# Minibinder design against a bacterial DUF3253 domain-containing protein

Target sequence: MTVAARETALALLASRSPDATVCPSEVARAIAPKEAWRDAMPLVHAAIDGLVEEGQVRLSWKGRPLAVRDGPYRIGRATPPS

Starting binder sequence: MSFVEEVLEILEKNPKLASLFEDIAEEIRKNPEQRKTWIERNPEKFSELIELMRKAMGLESEEEEALADALADWILFDEFEKIYEEWKKRR

Computed backbone of the complex, before any changes:
Amino acid sequence: MTVAARETALALLASRSPDATVCPSEVARAIAPKEAWRDAMPLVHAAIDGLVEEGQVRLSWKGRPLAVRDGPYRIGRATPPS
Amino acid sequence: MSFVEEVLEILEKNPKLASLFEDIAEEIRKNPEQRKTWIERNPEKFSELIELMRKAMGLESEEEEALADALADWILFDEFEKIYEEWKKRR
Repeated sequence: MTVAARETALALLASRSPDATVCPSEVARAIAPKEAWRDAMPLVHAAIDGLVEEGQVRLSWKGRPLAVRDGPYRIGRATPPS
Repeated sequence: MSFVEEVLEILEKNPKLASLFEDIAEEIRKNPEQRKTWIERNPEKFSELIELMRKAMGLESEEEEALADALADWILFDEFEKIYEEWKKRR
């Protein structure tokens, strides 16, 4: 499940424009059954934390970078388009 | 400023939102074993929480989904009532 969450997050970002972001629930909905996707949220958060630590994604909130996950966040590519 | 601190400031300025927070926190505290189904059982109240919080924070629609994710986490994983108890101590 964690590997699937990690790979799904990267795939979603790769399929969108370079400056696009996704929210963690988009990842959860892609990897979990329709009726249970919220249960996957802790696993998704852990997978995203790993991607941040590896330098593969960056987090933002209100368009501003987040260094540490704290509340709401959006997931973006590690290298900004500009 | 942390997300929790931002929410506490908003509750101080928004009595309707604070009252909604209180209602939800009490419902969860009274039946903590049923928290996992709370959102499905109370979709209108959850939507109202998100809308009021989004408006108070001045968020665009893109940010609304991330906000909803965070608030759902609080409800499902035992943070919501802790935030409300902290707010009560500051009143």

The target site spans helical residues (Pro24 to Glu26, Arg38, Asp39, Met41, Pro42, His45), loops (Cys23, Trp61 to Gly63, Asp70 to Tyr73) and the strand residue Arg74. The 91-residue binder meets it mainly through helix 5, which includes positions 62 to 77, with support from helices 1 and 3. All structures and outcomes here are computed predictions, untested by experiment. Below, residues belong to the binder unless marked as the target's.

Round 1. With Phe3→Met, Glu6→Gln and Ile39→Leu, predicted affinity is far lower than for the starting design, which remains the current lead. Met3 and Leu39 keep their predecessors' contacts, but Gln6 loses the salt bridge to target Lys62. That charge pair is the likeliest cost, though the mutations are not tested separately.

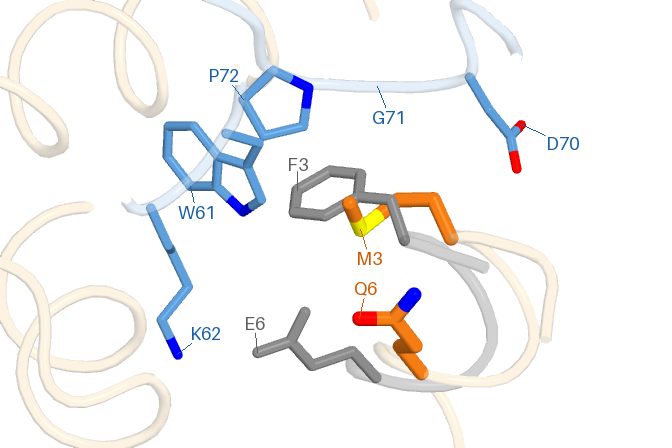
Phe3→Met and Glu6→Gln near target Lys62, Asp70 and Pro72, with old side chains gray, new ones orange and target residues blue. Dashes in these pictures mark polar contacts in a single prediction; only those that persist from model to model count as bonds in the text.

Round 2. Glu63→Asp with Leu76→Tyr outperforms the start in silico and becomes the current lead. The shorter Asp63 stays against target Trp61 and now hydrogen-bonds to the backbone of target Lys62. Tyr76 keeps leucine's contact with target Arg38 and adds packing and a hydrogen bond with target Asp39. Either new bond could contribute.

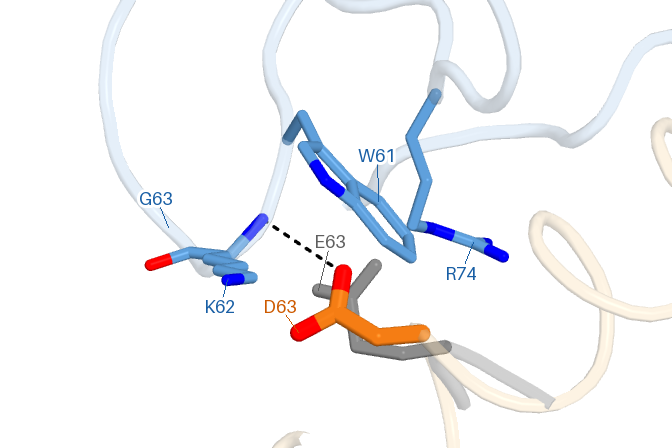
Glu63→Asp beside target Trp61, Lys62 and Arg74.

Round 3. Asp63→Ser, Ala70→Ile and Phe77→Ser lower predicted affinity sharply. Neither serine holds a steady contact, whereas Phe77 lies against target Asp39 and Pro42. The bulkier Ile70 reaches beyond target Pro72 to target Cys23 and Trp61, and the binder shifts position, possibly to accommodate it.

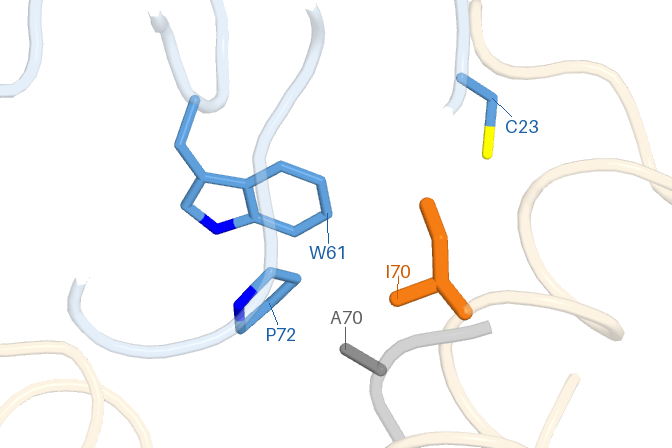
Ala70→Ile near target Cys23, Trp61 and Pro72, with the binders superimposed.

Round 4. The Tyr76→Lys, Glu81→Asp variant is expected to be a weaker binder. Lys76 still touches target Arg38, but both position 76 and Lys36 lose their bonds to target Asp39. Position 81 has no steady contact in either form, which points to the missing tyrosine.

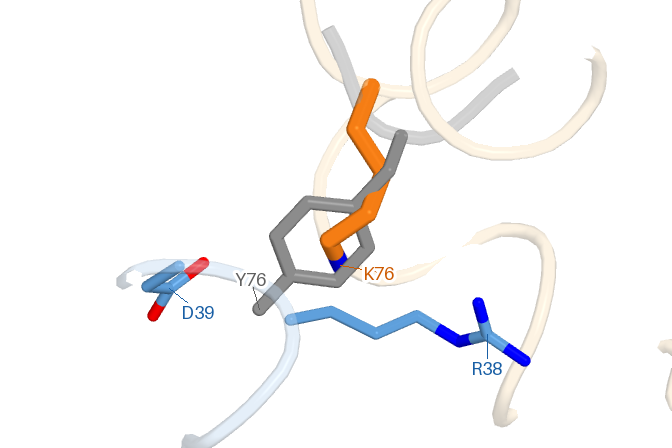
Tyr76→Lys beside target Arg38 and Asp39.

Round 5. Ser2→Met, Glu62→Lys and Ala66→Gln together underperform heavily in silico. Met2 settles against target Asp70, and Gln66 trades target Pro72 and Tyr73 for target Cys23 and Arg74. Position 62 loses its backbone hydrogen bond and packing with that arginine, plausibly because lysine is repelled by it.

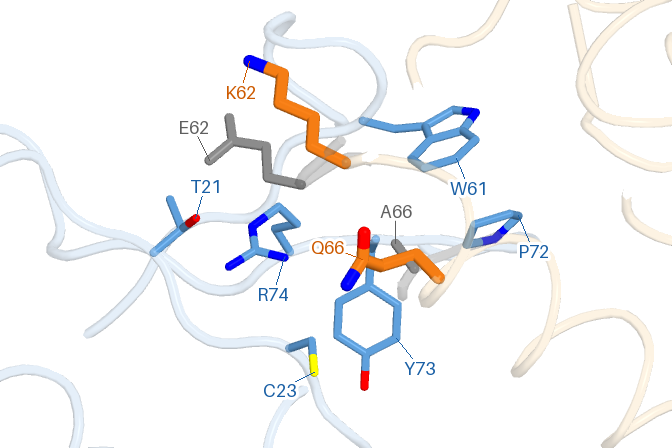
Ala66→Gln and Glu62→Lys near target Cys23, Trp61 and Arg74.

Round 6. Glu62→Asp and Glu65→Arg leave predicted affinity about the same and are not kept. Arg65 turns a like-charge encounter with target Glu26 into a salt bridge, but gives up Glu65's bridge to target Arg74. Asp62 and Asp63 now pair with that arginine, so gains and losses may cancel.

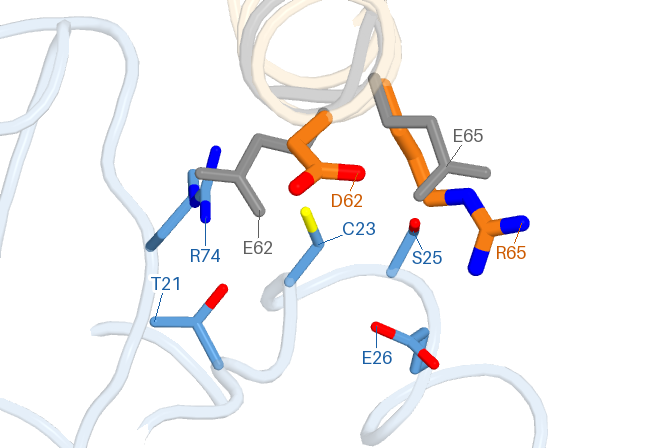
Glu65→Arg and Glu62→Asp near target Cys23, Glu26 and Arg74.

Round 7. Ala70→Leu, Asp73→Ile and Phe77→Lys are expected to give a much weaker binder. Leu70 adds contact with target Gly71, but Ile73 cannot keep the hydrogen bond to target His45, and Lys77 leaves target Asp39 and Pro42. This end of helix 5 appears to lose both polar and aromatic support.

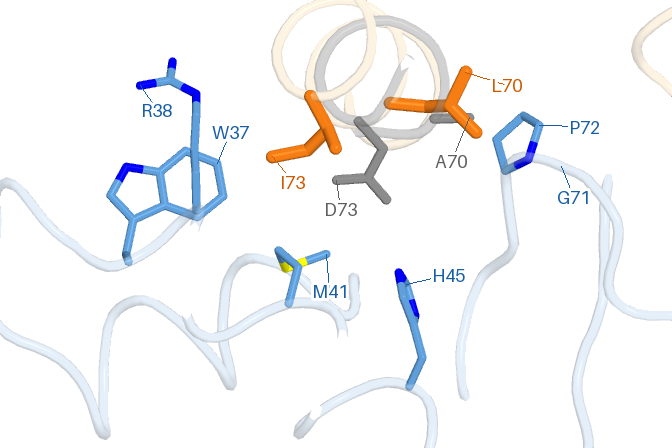
Asp73→Ile and Ala70→Leu near target Met41, His45 and Pro72.

Round 8. Predicted affinity falls with Ala66→Ile, Ala70→Leu and Tyr76→Asn. The larger residues at 66 and 70 touch more of the target, yet Asn76 only grazes target Arg38 and no longer reaches target Asp39. Glu6 and Asp63 also lose their bonds to target Lys62. The added hydrophobic contact apparently fails to compensate.

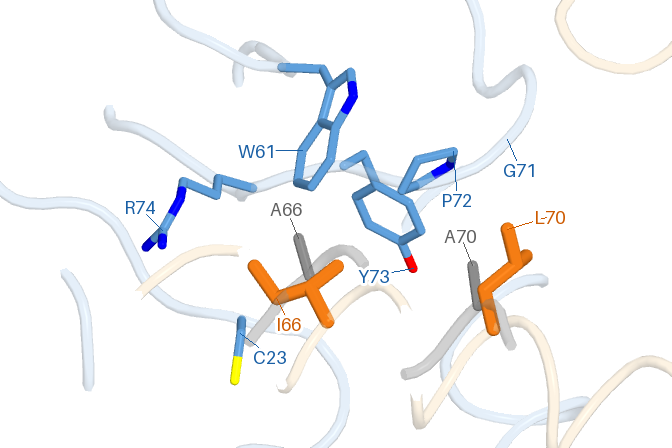
Ala66→Ile and Ala70→Leu near target Trp61, Gly71 and Pro72.

Round 9. Asp63→Glu with Ala66→Glu underperforms by a wide margin in silico. Glu63 merely brushes target Trp61 and Lys62. Glu66 gains a salt bridge to target Arg74 while Glu62 and Glu65 lose their hold on it, suggesting that the new acid displaces existing partners.

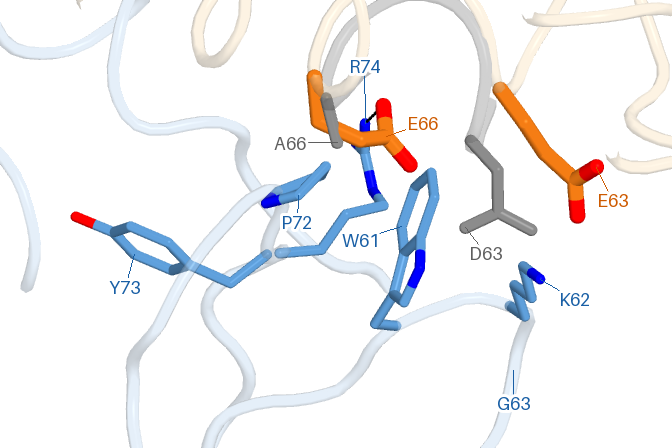
Ala66→Glu and Asp63→Glu near target Trp61, Lys62 and Arg74.

Round 10. For Phe3→Asp with Asp63→Trp, predicted affinity is far lower. The binder cannot be placed reliably, so its new contacts are unknown. An acid replacing the ring beside target Asp70 may be repelled, and tryptophan may fit poorly where Asp63 meets target Trp61 and Lys62.

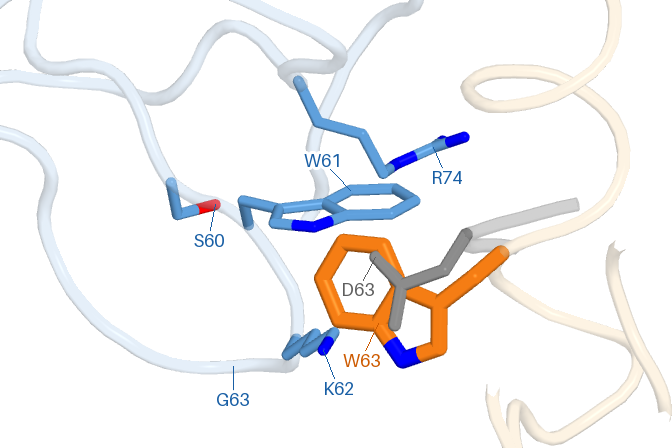
Asp63→Trp with target Trp61, Lys62 and Arg74.

Round 11. Glu65→Lys and Ala72→Gly raise predicted affinity, and both enter the current lead. Lys65 still touches target Cys23 and removes a negative charge near target Glu26, a plausible benefit, although arginine here brings no net gain in round 6. Asp63 takes over the bridge to target Arg74, giving up its hydrogen bond to target Lys62. Position 72 only skims target Arg38 before and after.

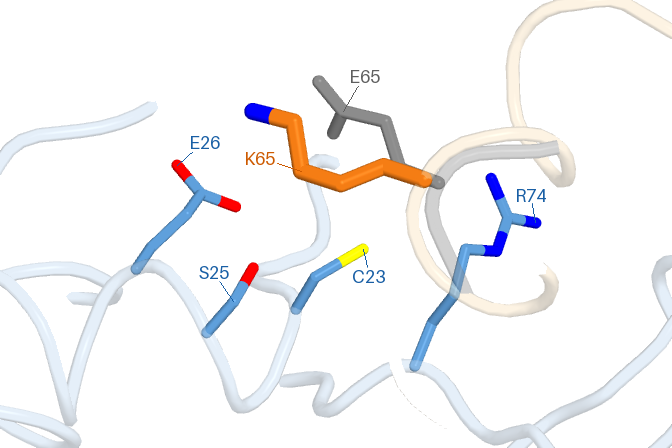
Glu65→Lys near target Cys23, Glu26 and Arg74.

Round 12. A weaker binder is expected from Glu62→Gln with Asp63→Tyr. Tyr63 lies against target Trp61 and Lys62 and hydrogen-bonds to the backbone of target Gly63, but the salt bridge to target Arg74 disappears. Gln62 retains only its backbone hydrogen bond to that arginine, which seems to favor acidic neighbors.

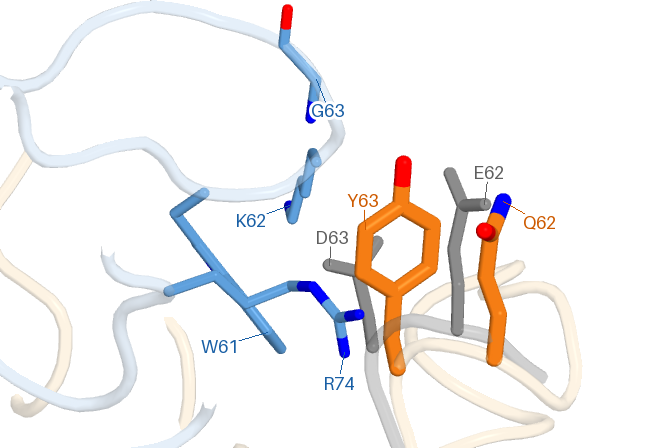
Asp63→Tyr and Glu62→Gln near target Trp61, Gly63 and Arg74.

Round 13. Glu6→Lys with Ala70→Leu underperforms the current lead in silico. The charge reversal breaks the bridge to target Lys62. Leu70 picks up target Gly71, while Asp69 loses contact with target Pro24 and the backbone of target Ser25. Either disturbance could be responsible.

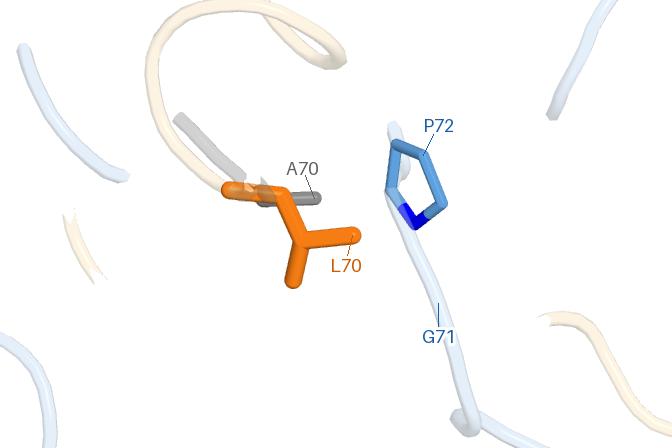
Ala70→Leu beside target Gly71 and Pro72.

Round 14. Glu12→Lys, Glu40→Asp and Glu48→Arg are expected to make a stronger binder, which becomes the current lead. Glu40 just brushes target Glu35, and none of the new residues contacts the target steadily. The contacts do not explain this gain.

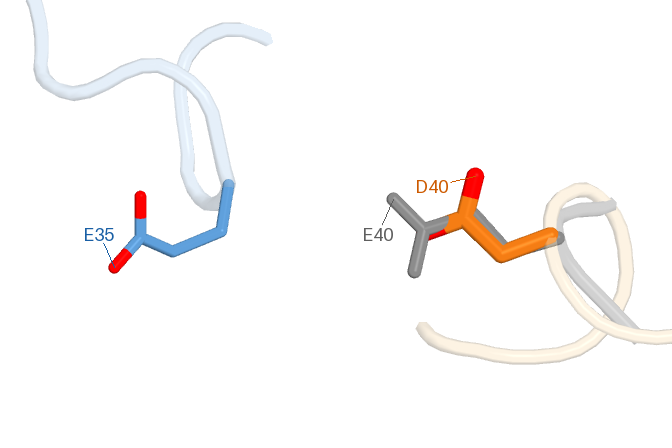
Glu40→Asp near target Glu35.

Round 15. Gln34→Leu with Glu64→Val roughly matches the current lead in silico and is not carried forward. Neither position engages the target steadily before or after, consistent with the lack of change.

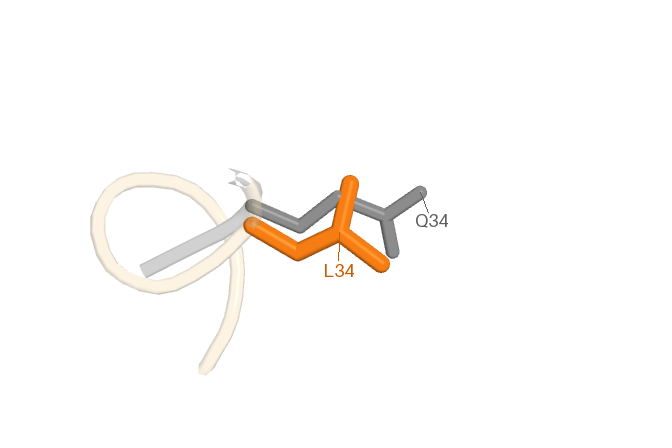
Gln34→Leu, with no target residue near enough to draw.

Round 16. Ile39→Val, Asp63→Ala and Phe77→His bring a large drop in predicted affinity. Val39 hardly reaches target Arg38. Ala63 still meets target Trp61, but positions 62 and 63 both lose their bridges to target Arg74. His77 keeps target Pro42 and hydrogen-bonds to the backbone of target Arg38, apparently too little to offset those losses.

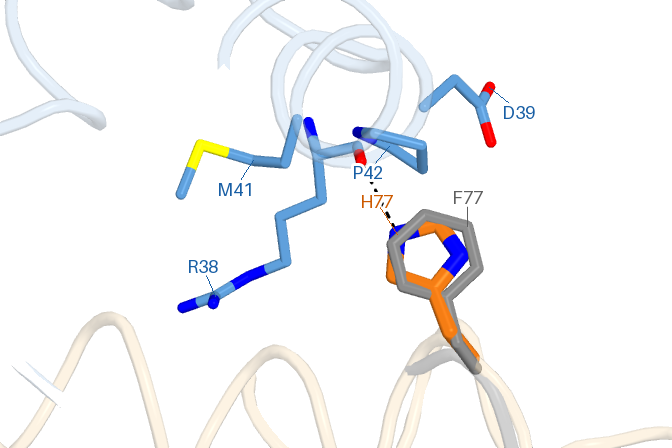
Phe77→His near target Arg38, Asp39 and Pro42.

Round 17. With Asp63→Lys and Phe77→Val, binding is expected to be much weaker. Lys63 scarcely meets target Trp61, and the bridges from positions 62 and 63 to target Arg74 vanish again. Val77 only grazes target Pro42. Unfavorable charge and lost ring packing may both matter.

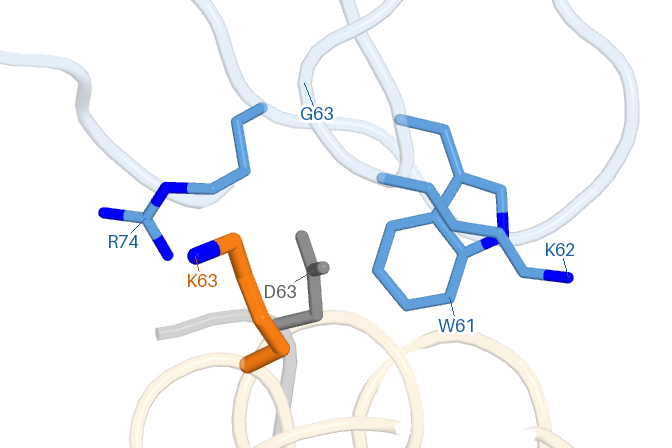
Asp63→Lys near target Trp61, Lys62 and Arg74.

Round 18. Glu6→Arg, Asp63→Ala and Ala66→Val greatly underperform in silico. No dependable binding arrangement emerges. Removing the acids that pair with target Lys62 and Arg74 is a reasonable suspect, as is added bulk where Ala66 meets target Trp61 and Tyr73.

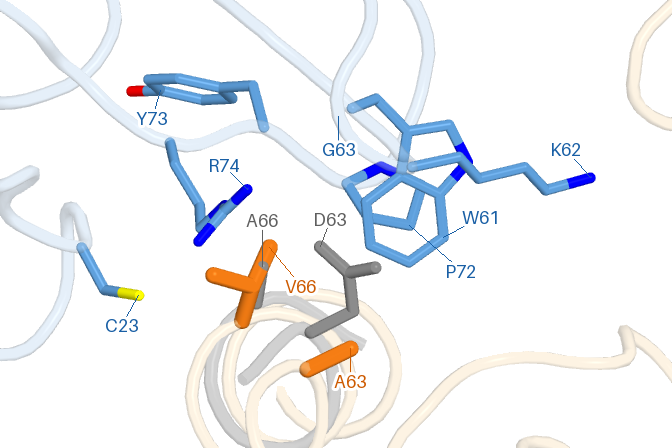
Ala66→Val and Asp63→Ala near target Trp61, Tyr73 and Arg74, overlaid on the earlier design's pose.

The best design overall comes from round 14 and far outperforms the start in silico, with a confidently predicted interface. It carries Glu12→Lys, Glu40→Asp, Glu48→Arg, Glu63→Asp, Glu65→Lys, Ala72→Gly and Leu76→Tyr.

Final binder sequence: MSFVEEVLEILKKNPKLASLFEDIAEEIRKNPEQRKTWIDRNPEKFSRLIELMRKAMGLESEDEKALADALGDWIYFDEFEKIYEEWKKRR

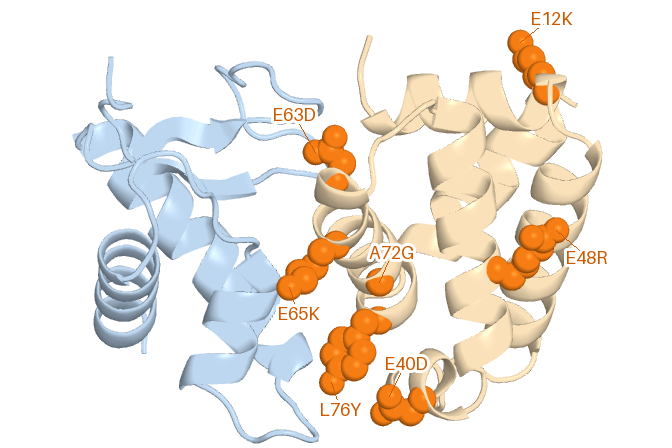
The final complex, with the target pale blue, the binder pale orange and side chains that differ from the start as orange spheres.

Every round combines mutations, so preferences at single positions are inferences. The predictions favor acids facing the target's basic residues: Glu6 for target Lys62, and Glu62 and Asp63 for target Arg74. Near target Glu26 they favor lysine at 65. Aromatic rings suit the far end of helix 5, with Tyr76 on target Arg38 and Asp39, and Phe77 on target Pro42.

In the middle of that helix, Asp69 (never mutated) and Asp73 hydrogen-bond to target Ser25 and His45 respectively, while the small Ala66 and Ala70 fit against target Trp61 and Pro72. Outside it, Phe3 covers target Asp70 to Pro72, and Lys36 pairs with target Asp39. The predictions disfavor enlarging either alanine, removing the rings at 76 and 77, and neutralizing or reversing the acids at 6, 62, 63 and 73, even when the replacement makes new contacts.